Interviewer: The target is a bacterial DUF4129 domain-containing protein: MIRRYRRWRWWQAVGLAQLRIMAIEHWDPLNVYDSPKDAAVYDPYLERAGRMLRRGKGSDSLARYLGNVRTKAMHLDESETTDELFADRVVAWYSLEAPG

The starting antibody Fv, with heavy (HC) and light (LC) chains each numbered sequentially, is: VH: EVQLVESGGGLVQPGGSLRLSCAASGFTSRYYGMHWVRQAPGKGLEWVGWINDRSGRTDYADSVKGRFTISADTSKNTAYLQMNSLRAEDTAVYYCARSLLGLDYWGQGTLVTVSS VL: DIQMTQSPSSLSASVGDRVTITCRASQDVDLALAWYQQKPGKAPKLLIYSAYLLQSGVPSRFSGSGSGTDFTLTISSLQPEDFATYYCQQWWDSRPTFGQGTKVEIK

The two are predicted to dock like this:
Amino acid sequence: MIRRYRRWRWWQAVGLAQLRIMAIEHWDPLNVYDSPKDAAVYDPYLERAGRMLRRGKGSDSLARYLGNVRTKAMHLDESETTDELFADRVVAWYSLEAPG
Amino acid sequence: EVQLVESGGGLVQPGGSLRLSCAASGFTSRYYGMHWVRQAPGKGLEWVGWINDRSGRTDYADSVKGRFTISADTSKNTAYLQMNSLRAEDTAVYYCARSLLGLDYWGQGTLVTVSS
Amino acid sequence: DIQMTQSPSSLSASVGDRVTITCRASQDVDLALAWYQQKPGKAPKLLIYSAYLLQSGVPSRFSGSGSGTDFTLTISSLQPEDFATYYCQQWWDSRPTFGQGTKVEIK
């Protein structure tokens, strides 16, 4: 509980912003990397991903969610490898950077 | 500047056909979808169909499936709505709209009137 | 197909009022919900996408909330230019259907 609250506070201050940069750099299904005013378009789904991370969800669960976002909310073709690699990167980043 | 211009609307008899065009300009490559939305006089918005203009994937509302076809010419940044077997209930203003995570930009609409 | 139901169908309000419009989906649409404003004789304008993100140029008095099946559009202090019809649209599948609309009128 205290760990989850501390991680939630960190998320609000720093974590979302870092994940947004990672998403644009390594995931970016909508190709918004060169459009600064669209940088926040992923935020709703990254916030859900943050909730999953705080609840201890792993790469497989996160990759499935990202795949649903891609095909359902974005109406794009599947890119399973991209979503899996990004999910792995995000889980590794979270385990290293989120407060203990 | 981003712009969408519909054309091709007009008066047509029941059973007839009409092709609408939607010319897009000023959009970045990240926009994938072109949608058609119609609004009958005094009524709400009705989604008609769309094309992913990169993959060519389409989908349609049940009310128009089999009668309407959406296509795109990416070299001209133009989408088309081919309307066949038109009925009186197809009378509406037809909007095209460019999408990302919603219908971000809309044209001004073109009126289609289906009547004897 | 996913059915979208708005409530109320119409309402009367005064300048300065807080206005709340709801939208219910027949199945879970996650956060994939958009809100539009339409004035008579004009094309619709996107206000909110992904349930709560404001489109560029939209005043901060507009806000969206909700996820899953129940969504809300709120106008915190109604302005004269906000008298219009508002539509929700689900954006979860390849057939992004609209709600039937909510007309906001001057009281």
């Amino acid at each position: 509980m205290i760990r989850r609250y501390r991680r939630w506070r960190w998320w609000q201050a720093v974590g979302l912003a870092q994940l947004r940069i990672m998403a644009i750099e390594h995931w970016d299904p909508l190709n918004v990397y060169d459009s600064p005013k669209d940088a926040a378009v992923y935020d709703p789904y990254l916030e859900r991903a943050g909730r999953m991370l705080r609840r201890g969800k792993g790469s497989d669960s996160l990759a499935r969610y990202l795949g649903n976002v891609r095909t359902k909310a974005m109406h794009l073709d599947e890119s399973e490898t991209t979503d899996e690699l990004f999910a792995d990167r995000v889980v590794a980043w979270y385990s290293l950077e989120a407060p203990g | 500047e981003v712009q969408l211009v519909e054309s091709g609307g007009g008066l047509v008899q029941p059973g007839g056909s009409l092709r609408l065009s939607c010319a897009a300009s000023g959009f970045t490559s990240r926009y994938y979808g072109m949608h058609w939305v119609r609004q009958a006089p005094g009524k709400g918005l009705e989604w008609v169909g769309w094309i992913n203009d990169r993959s060519g994937r389409t989908d349609y509302a049940d009310s128009v499936k089999g009668r309407f076809t959406i296509s795109a010419d990416t070299s001209k940044n133009t989408a088309y709505l081919q309307m066949n077997s038109l009925r009186a209930e197809d009378t509406a203003v037809y909007y095209c709209a460019r999408s990302l995570l919603g219908l971000d930009y809309w044209g001004q609409g073109t009126l289609v009137t289906v009547s004897s | 197909d996913i059915q979208m139901t708005q409530s109320p169908s119409s309402l009367s309000a005064s300048v300065g009022d807080r206005v709340t419009i709801t939208c219910r989906a027949s199945q879970d649409v996650d956060l994939a919900l958009a809100w539009y404003q339409q004035k008579p004789g004009k094309a619709p304008k996107l206000l909110i996408y992904s349930a709560y993100l404001l489109q560029s140029g939209v005043p901060s008095r507009f806000s969206g909330s909700g996820s899953g099946t129940d969504f809300t559009l709120t106008i915190s202090s109604l302005q004269p230019e906000d008298f219009a019809t508002y539509y929700c649209q689900q954006w979860w599948d390849s057939r992004p259907t609209f709600g039937q609309g909510t007309k906001v009128e001057i009281k």

Designer: Every structure and effect on binding here is computed, not measured.

Interviewer: In the first round, how does LC P96W change binding?

Designer: It erodes predicted binding. This CDR-L3 proline has no lasting contact with the target, and the tryptophan variant can't be placed reliably, so the cause is unclear. We keep the starting design as the baseline.

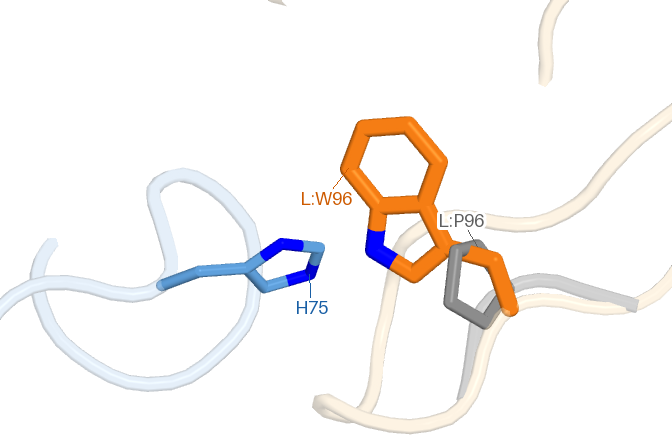
LC P96W overlaid on the baseline pose near target H75, with the old side chain gray, the new one orange and the target blue. Each close-up shows one of several predicted models, with close polar atoms joined by dashes; the text follows the consensus of the predictions, so the two can differ.

Interviewer: Any binding benefit from LC D93F?

Designer: None, it's a predicted liability. LC D93, in CDR-L3, hydrogen-bonds through its backbone to target H75. Phenylalanine could in principle do the same, but the binding arrangement becomes uncertain, perhaps because the loop shifts. Aspartate stays.

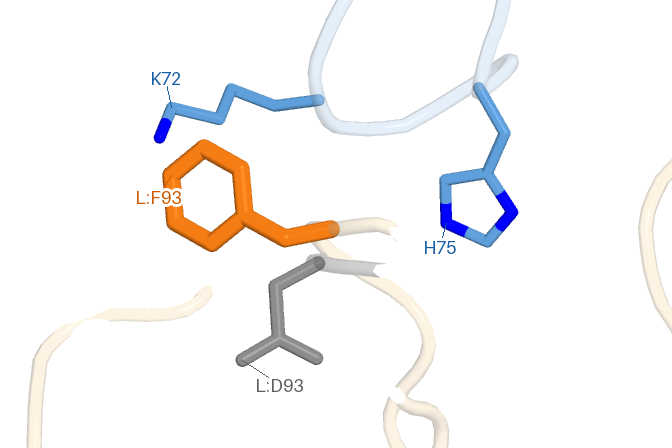
LC D93F overlaid on the baseline pose, with target K72 and H75.

Interviewer: Tighter or looser after HC L101W?

Designer: Looser, as modelled. This CDR-H3 leucine nestles among target L30, V41 and M74. Tryptophan is probably too bulky for that hydrophobic patch, and no dependable complex emerges. We keep leucine.

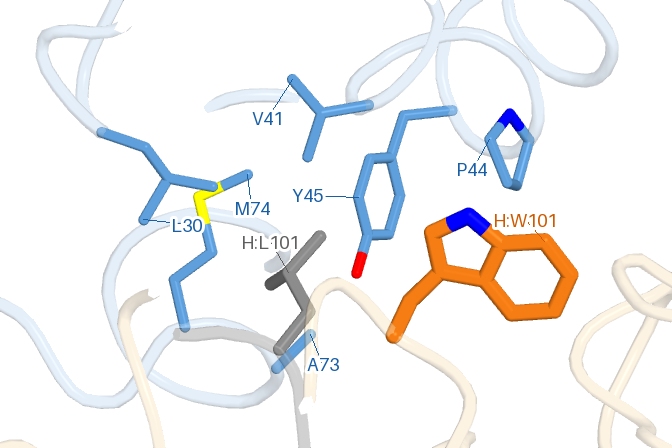
HC L101W with target L30, V41, P44, Y45, A73 and M74.

Interviewer: What does HC Y32F do to binding?

Designer: It weakens it in the prediction. The CDR-H1 tyrosine lies against target L30 and L76. Removing just its hydroxyl leaves the docking in doubt, so a polar tip may matter, although tyrosine shows no hydrogen bond to the target. The baseline stands.

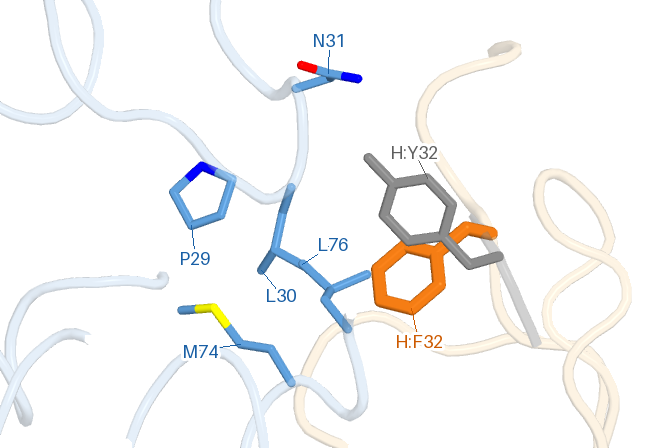
HC Y32F with target P29, L30, N31, M74 and L76.

Interviewer: Any gain from HC Y32A?

Designer: No, a computed loss, so we discard it. Alanine presumably can't reach the two target leucines, and the fit is again unresolved.

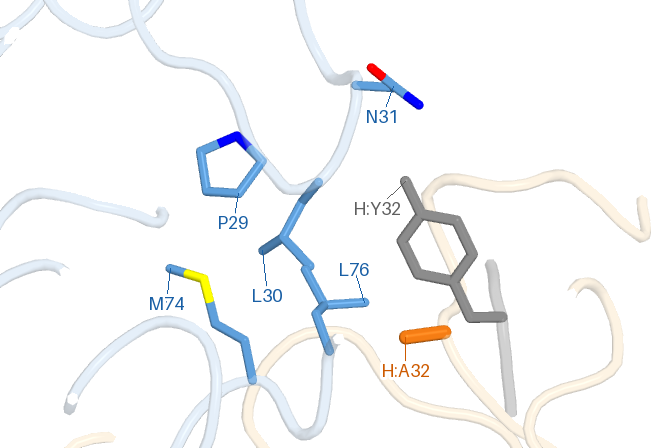
HC Y32A beside target P29, L30, N31, M74 and L76.

Interviewer: Does HC S55H tighten or loosen binding?

Designer: It's expected to loosen it. This CDR-H2 serine only grazes target D77, which forms a salt bridge with HC R57. Histidine might crowd that pair, but with no trustworthy structure, that's a guess. Serine stays.

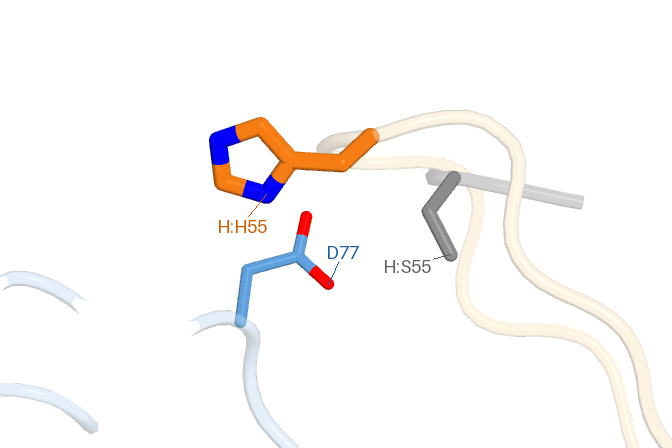
HC S55H near target D77.

Interviewer: How does HC Y32D affect binding?

Designer: Predicted binding drops, and the complex is poorly defined. A short, negatively charged side chain seems a poor substitute for a ring resting on target L30 and L76. We don't take it forward.

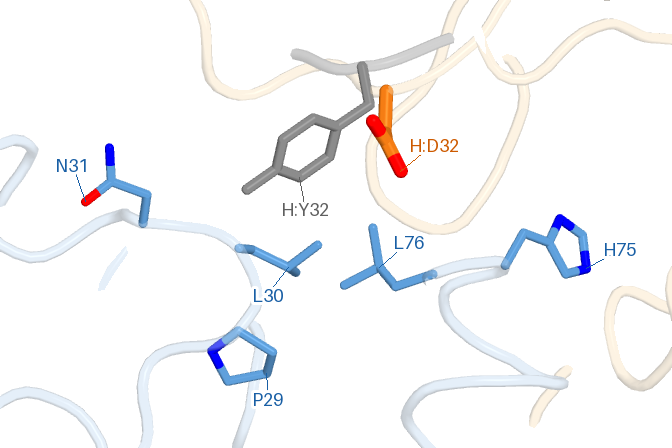
HC Y32D with target P29, L30, N31, H75 and L76.

Interviewer: Is there a benefit from LC Y49W?

Designer: No, it's modelled as harmful. This framework tyrosine leans on target V41. The larger ring may not fit there, though the variant's position is too uncertain to tell. We keep tyrosine.

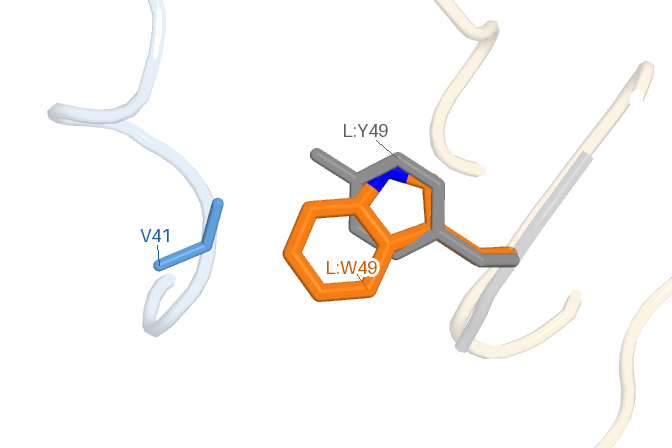
LC Y49W overlaid on the baseline pose next to target V41.

Interviewer: Tighter or looser with LC W92F?

Designer: Predicted looser. This CDR-L3 tryptophan spans target N68, K72 and A73 along a helix. Phenylalanine likely covers too little of that surface, and no clear binding mode appears. Tryptophan stays.

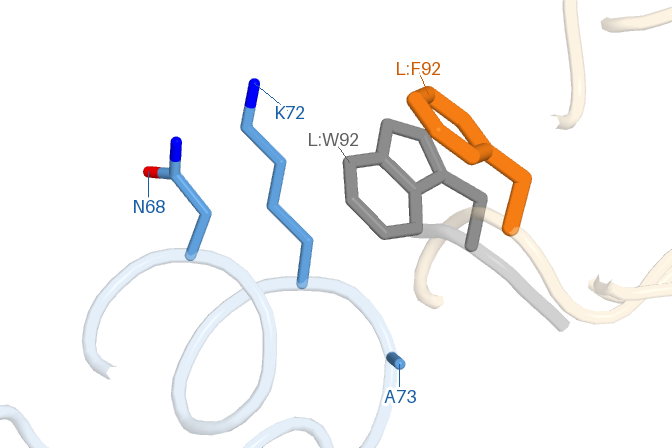
LC W92F with target N68, K72 and A73.

Interviewer: How does LC W91F change binding?

Designer: It boosts predicted binding and becomes the baseline. Both rings at this CDR-L3 position rest against target H75, and the backbone hydrogen bond to H75 remains. The smaller ring may sit more comfortably, but the contacts don't explain the gain.

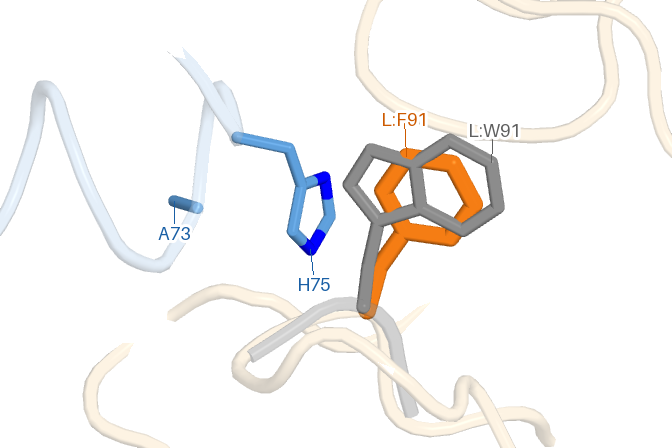
LC W91F with target A73 and H75.

Interviewer: Does binding benefit from LC S50Y?

Designer: No, it's a large predicted setback. This CDR-L2 serine sits against target P44, which LC Y52 and L53 also touch. There's probably no room for another ring, and the variant finds no convincing placement. Serine stays.

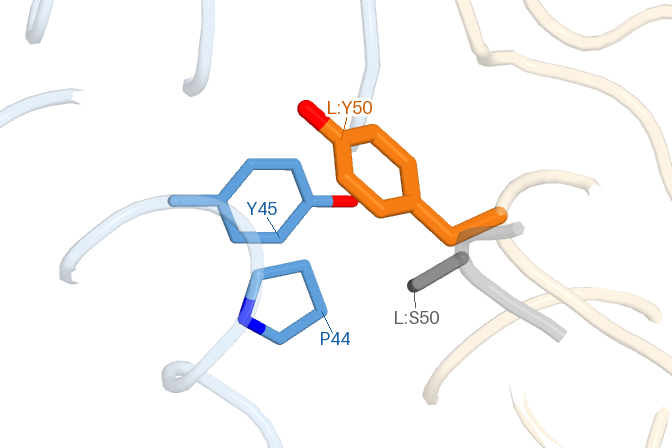
LC S50Y with target P44 and Y45.

Interviewer: Tighter or looser after HC Y32R?

Designer: Tighter, by the prediction, so it joins the baseline. Arginine gives up the contact with target L30, keeps L76, and hydrogen-bonds to the backbone of P29.

Interviewer: How does that square with the other changes there?

Designer: I'd infer that the site likes a long side chain with a hydrogen-bond donor at its tip. Tyrosine and arginine offer that, while phenylalanine, alanine and aspartate don't. Only arginine is paired with LC F91, though, so the comparison is imperfect.

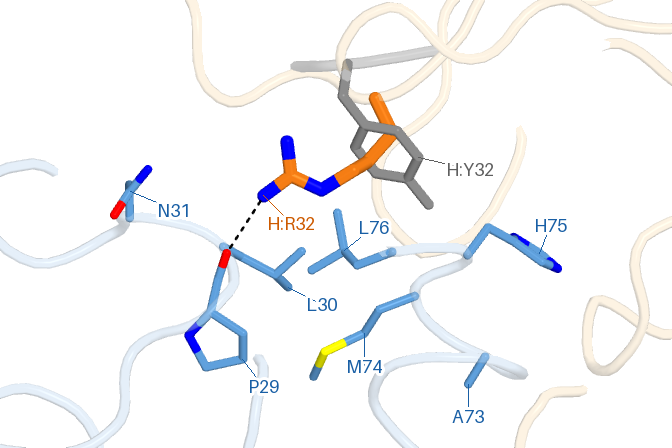
HC Y32R with target P29, L30, N31, A73, M74, H75 and L76.

Interviewer: What happens to binding with HC M34S?

Designer: It falls sharply in the model, and the complex becomes unreliable. This CDR-H1 methionine has no persistent target contact. It usually points into the antibody's core, so serine may leave a cavity that unsettles the loop. We keep methionine.

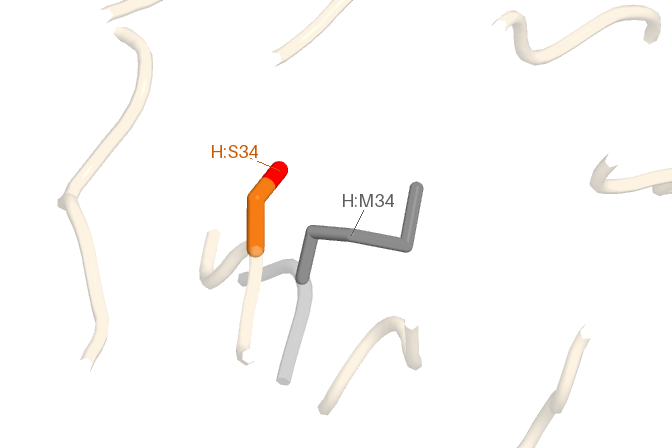
HC M34S, with no target residue close enough to be drawn.

Interviewer: Any binding benefit from LC L31Y + P96W?

Designer: Yes, a predicted benefit, and both enter the baseline. In CDR-L1, Y31 keeps the leucine's contacts with target P44 and Y45 and adds a hydrogen bond to R51. LC W96, where proline had no stable contact, presses against target H75 and hydrogen-bonds to it.

The neighbours adjust too. LC S50 now touches and hydrogen-bonds to target Y45. LC F91 trades its packing on H75 for A73, LC A32 leaves A73, and LC D93 loses its backbone bond to H75.

Interviewer: But P96W alone is unfavorable in the first round.

Designer: Yes, on a different baseline. The smaller LC F91 may now leave room for tryptophan. Neither change is tried alone on this baseline, so the credit belongs to the pair.

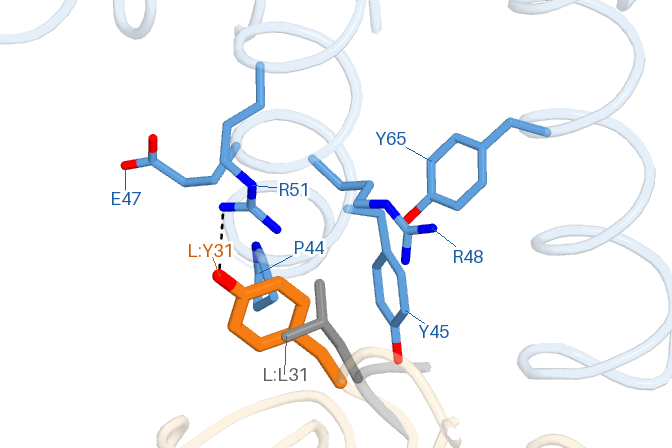
LC L31Y with target P44, Y45, E47, R48, R51 and Y65.

Interviewer: Tighter or looser after LC R95V?

Designer: Tighter, as computed, and we keep it. Neither residue at this CDR-L3 position holds a contact with the target, though LC A32 regains target A73. The effect is presumably indirect, perhaps through loop shape or reduced positive charge.

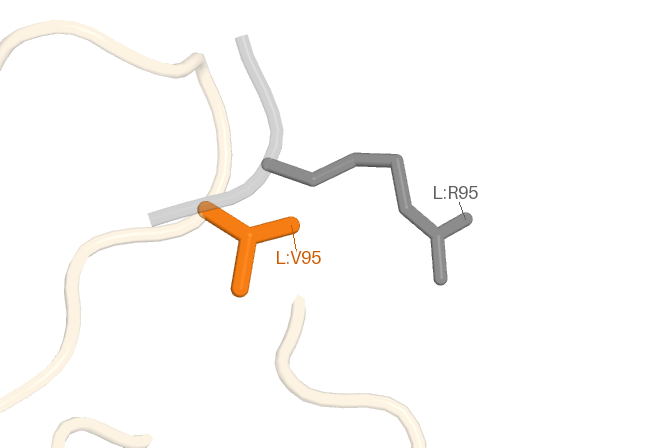
LC R95V, with no target residue within drawing range.

Interviewer: Which design is best overall?

Designer: The one with HC Y32R and LC L31Y + W91F + R95V + P96W. Its predicted binding is far better than the start's, and its interface is modelled with confidence: VH: EVQLVESGGGLVQPGGSLRLSCAASGFTSRYRGMHWVRQAPGKGLEWVGWINDRSGRTDYADSVKGRFTISADTSKNTAYLQMNSLRAEDTAVYYCARSLLGLDYWGQGTLVTVSS VL: DIQMTQSPSSLSASVGDRVTITCRASQDVDYALAWYQQKPGKAPKLLIYSAYLLQSGVPSRFSGSGSGTDFTLTISSLQPEDFATYYCQQFWDSVWTFGQGTKVEIK

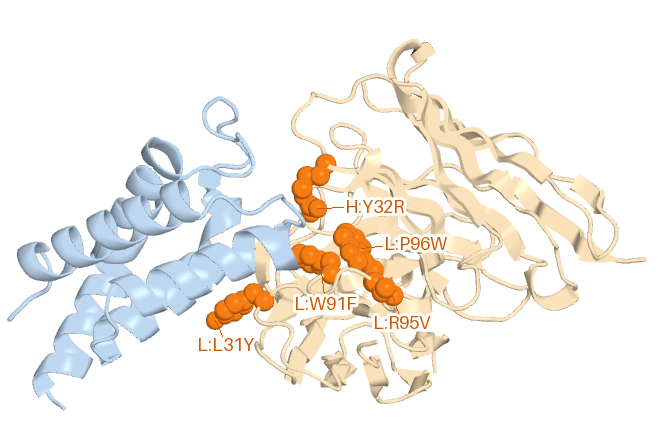
The whole final complex, with the target pale blue, the binder pale orange and the changed side chains as orange spheres.

Interviewer: So what does this target want from a binder?

Designer: The predictions favor aromatics around target H75 and the helix before it. HC W50 and LC W96 lie against H75, LC F91 bonds to it through the backbone, and the broad LC W92 covers N68, K72 and A73.

Along target V41, P44 and Y45, they favor close packing from LC Y31, Y49, Y52 and L53, with a small serine at LC 50. The leucines at HC 100 and 101 cover target L30. HC 32 suits a long, polar-tipped residue against target L76, although its bond to P29 isn't evident in the final model.

Complementary charges complete the interface. HC R30 pairs with target D38, despite the like charge of K37 nearby, HC R57 with D77, and LC D30 with R48.

The predictions argue against extra bulk at HC 55 and 101 or LC 49, 50 and 93, and against shrinking LC W92 or HC M34. They also suggest judging each change with its neighbours, since LC W96 appears favorable only alongside other changes.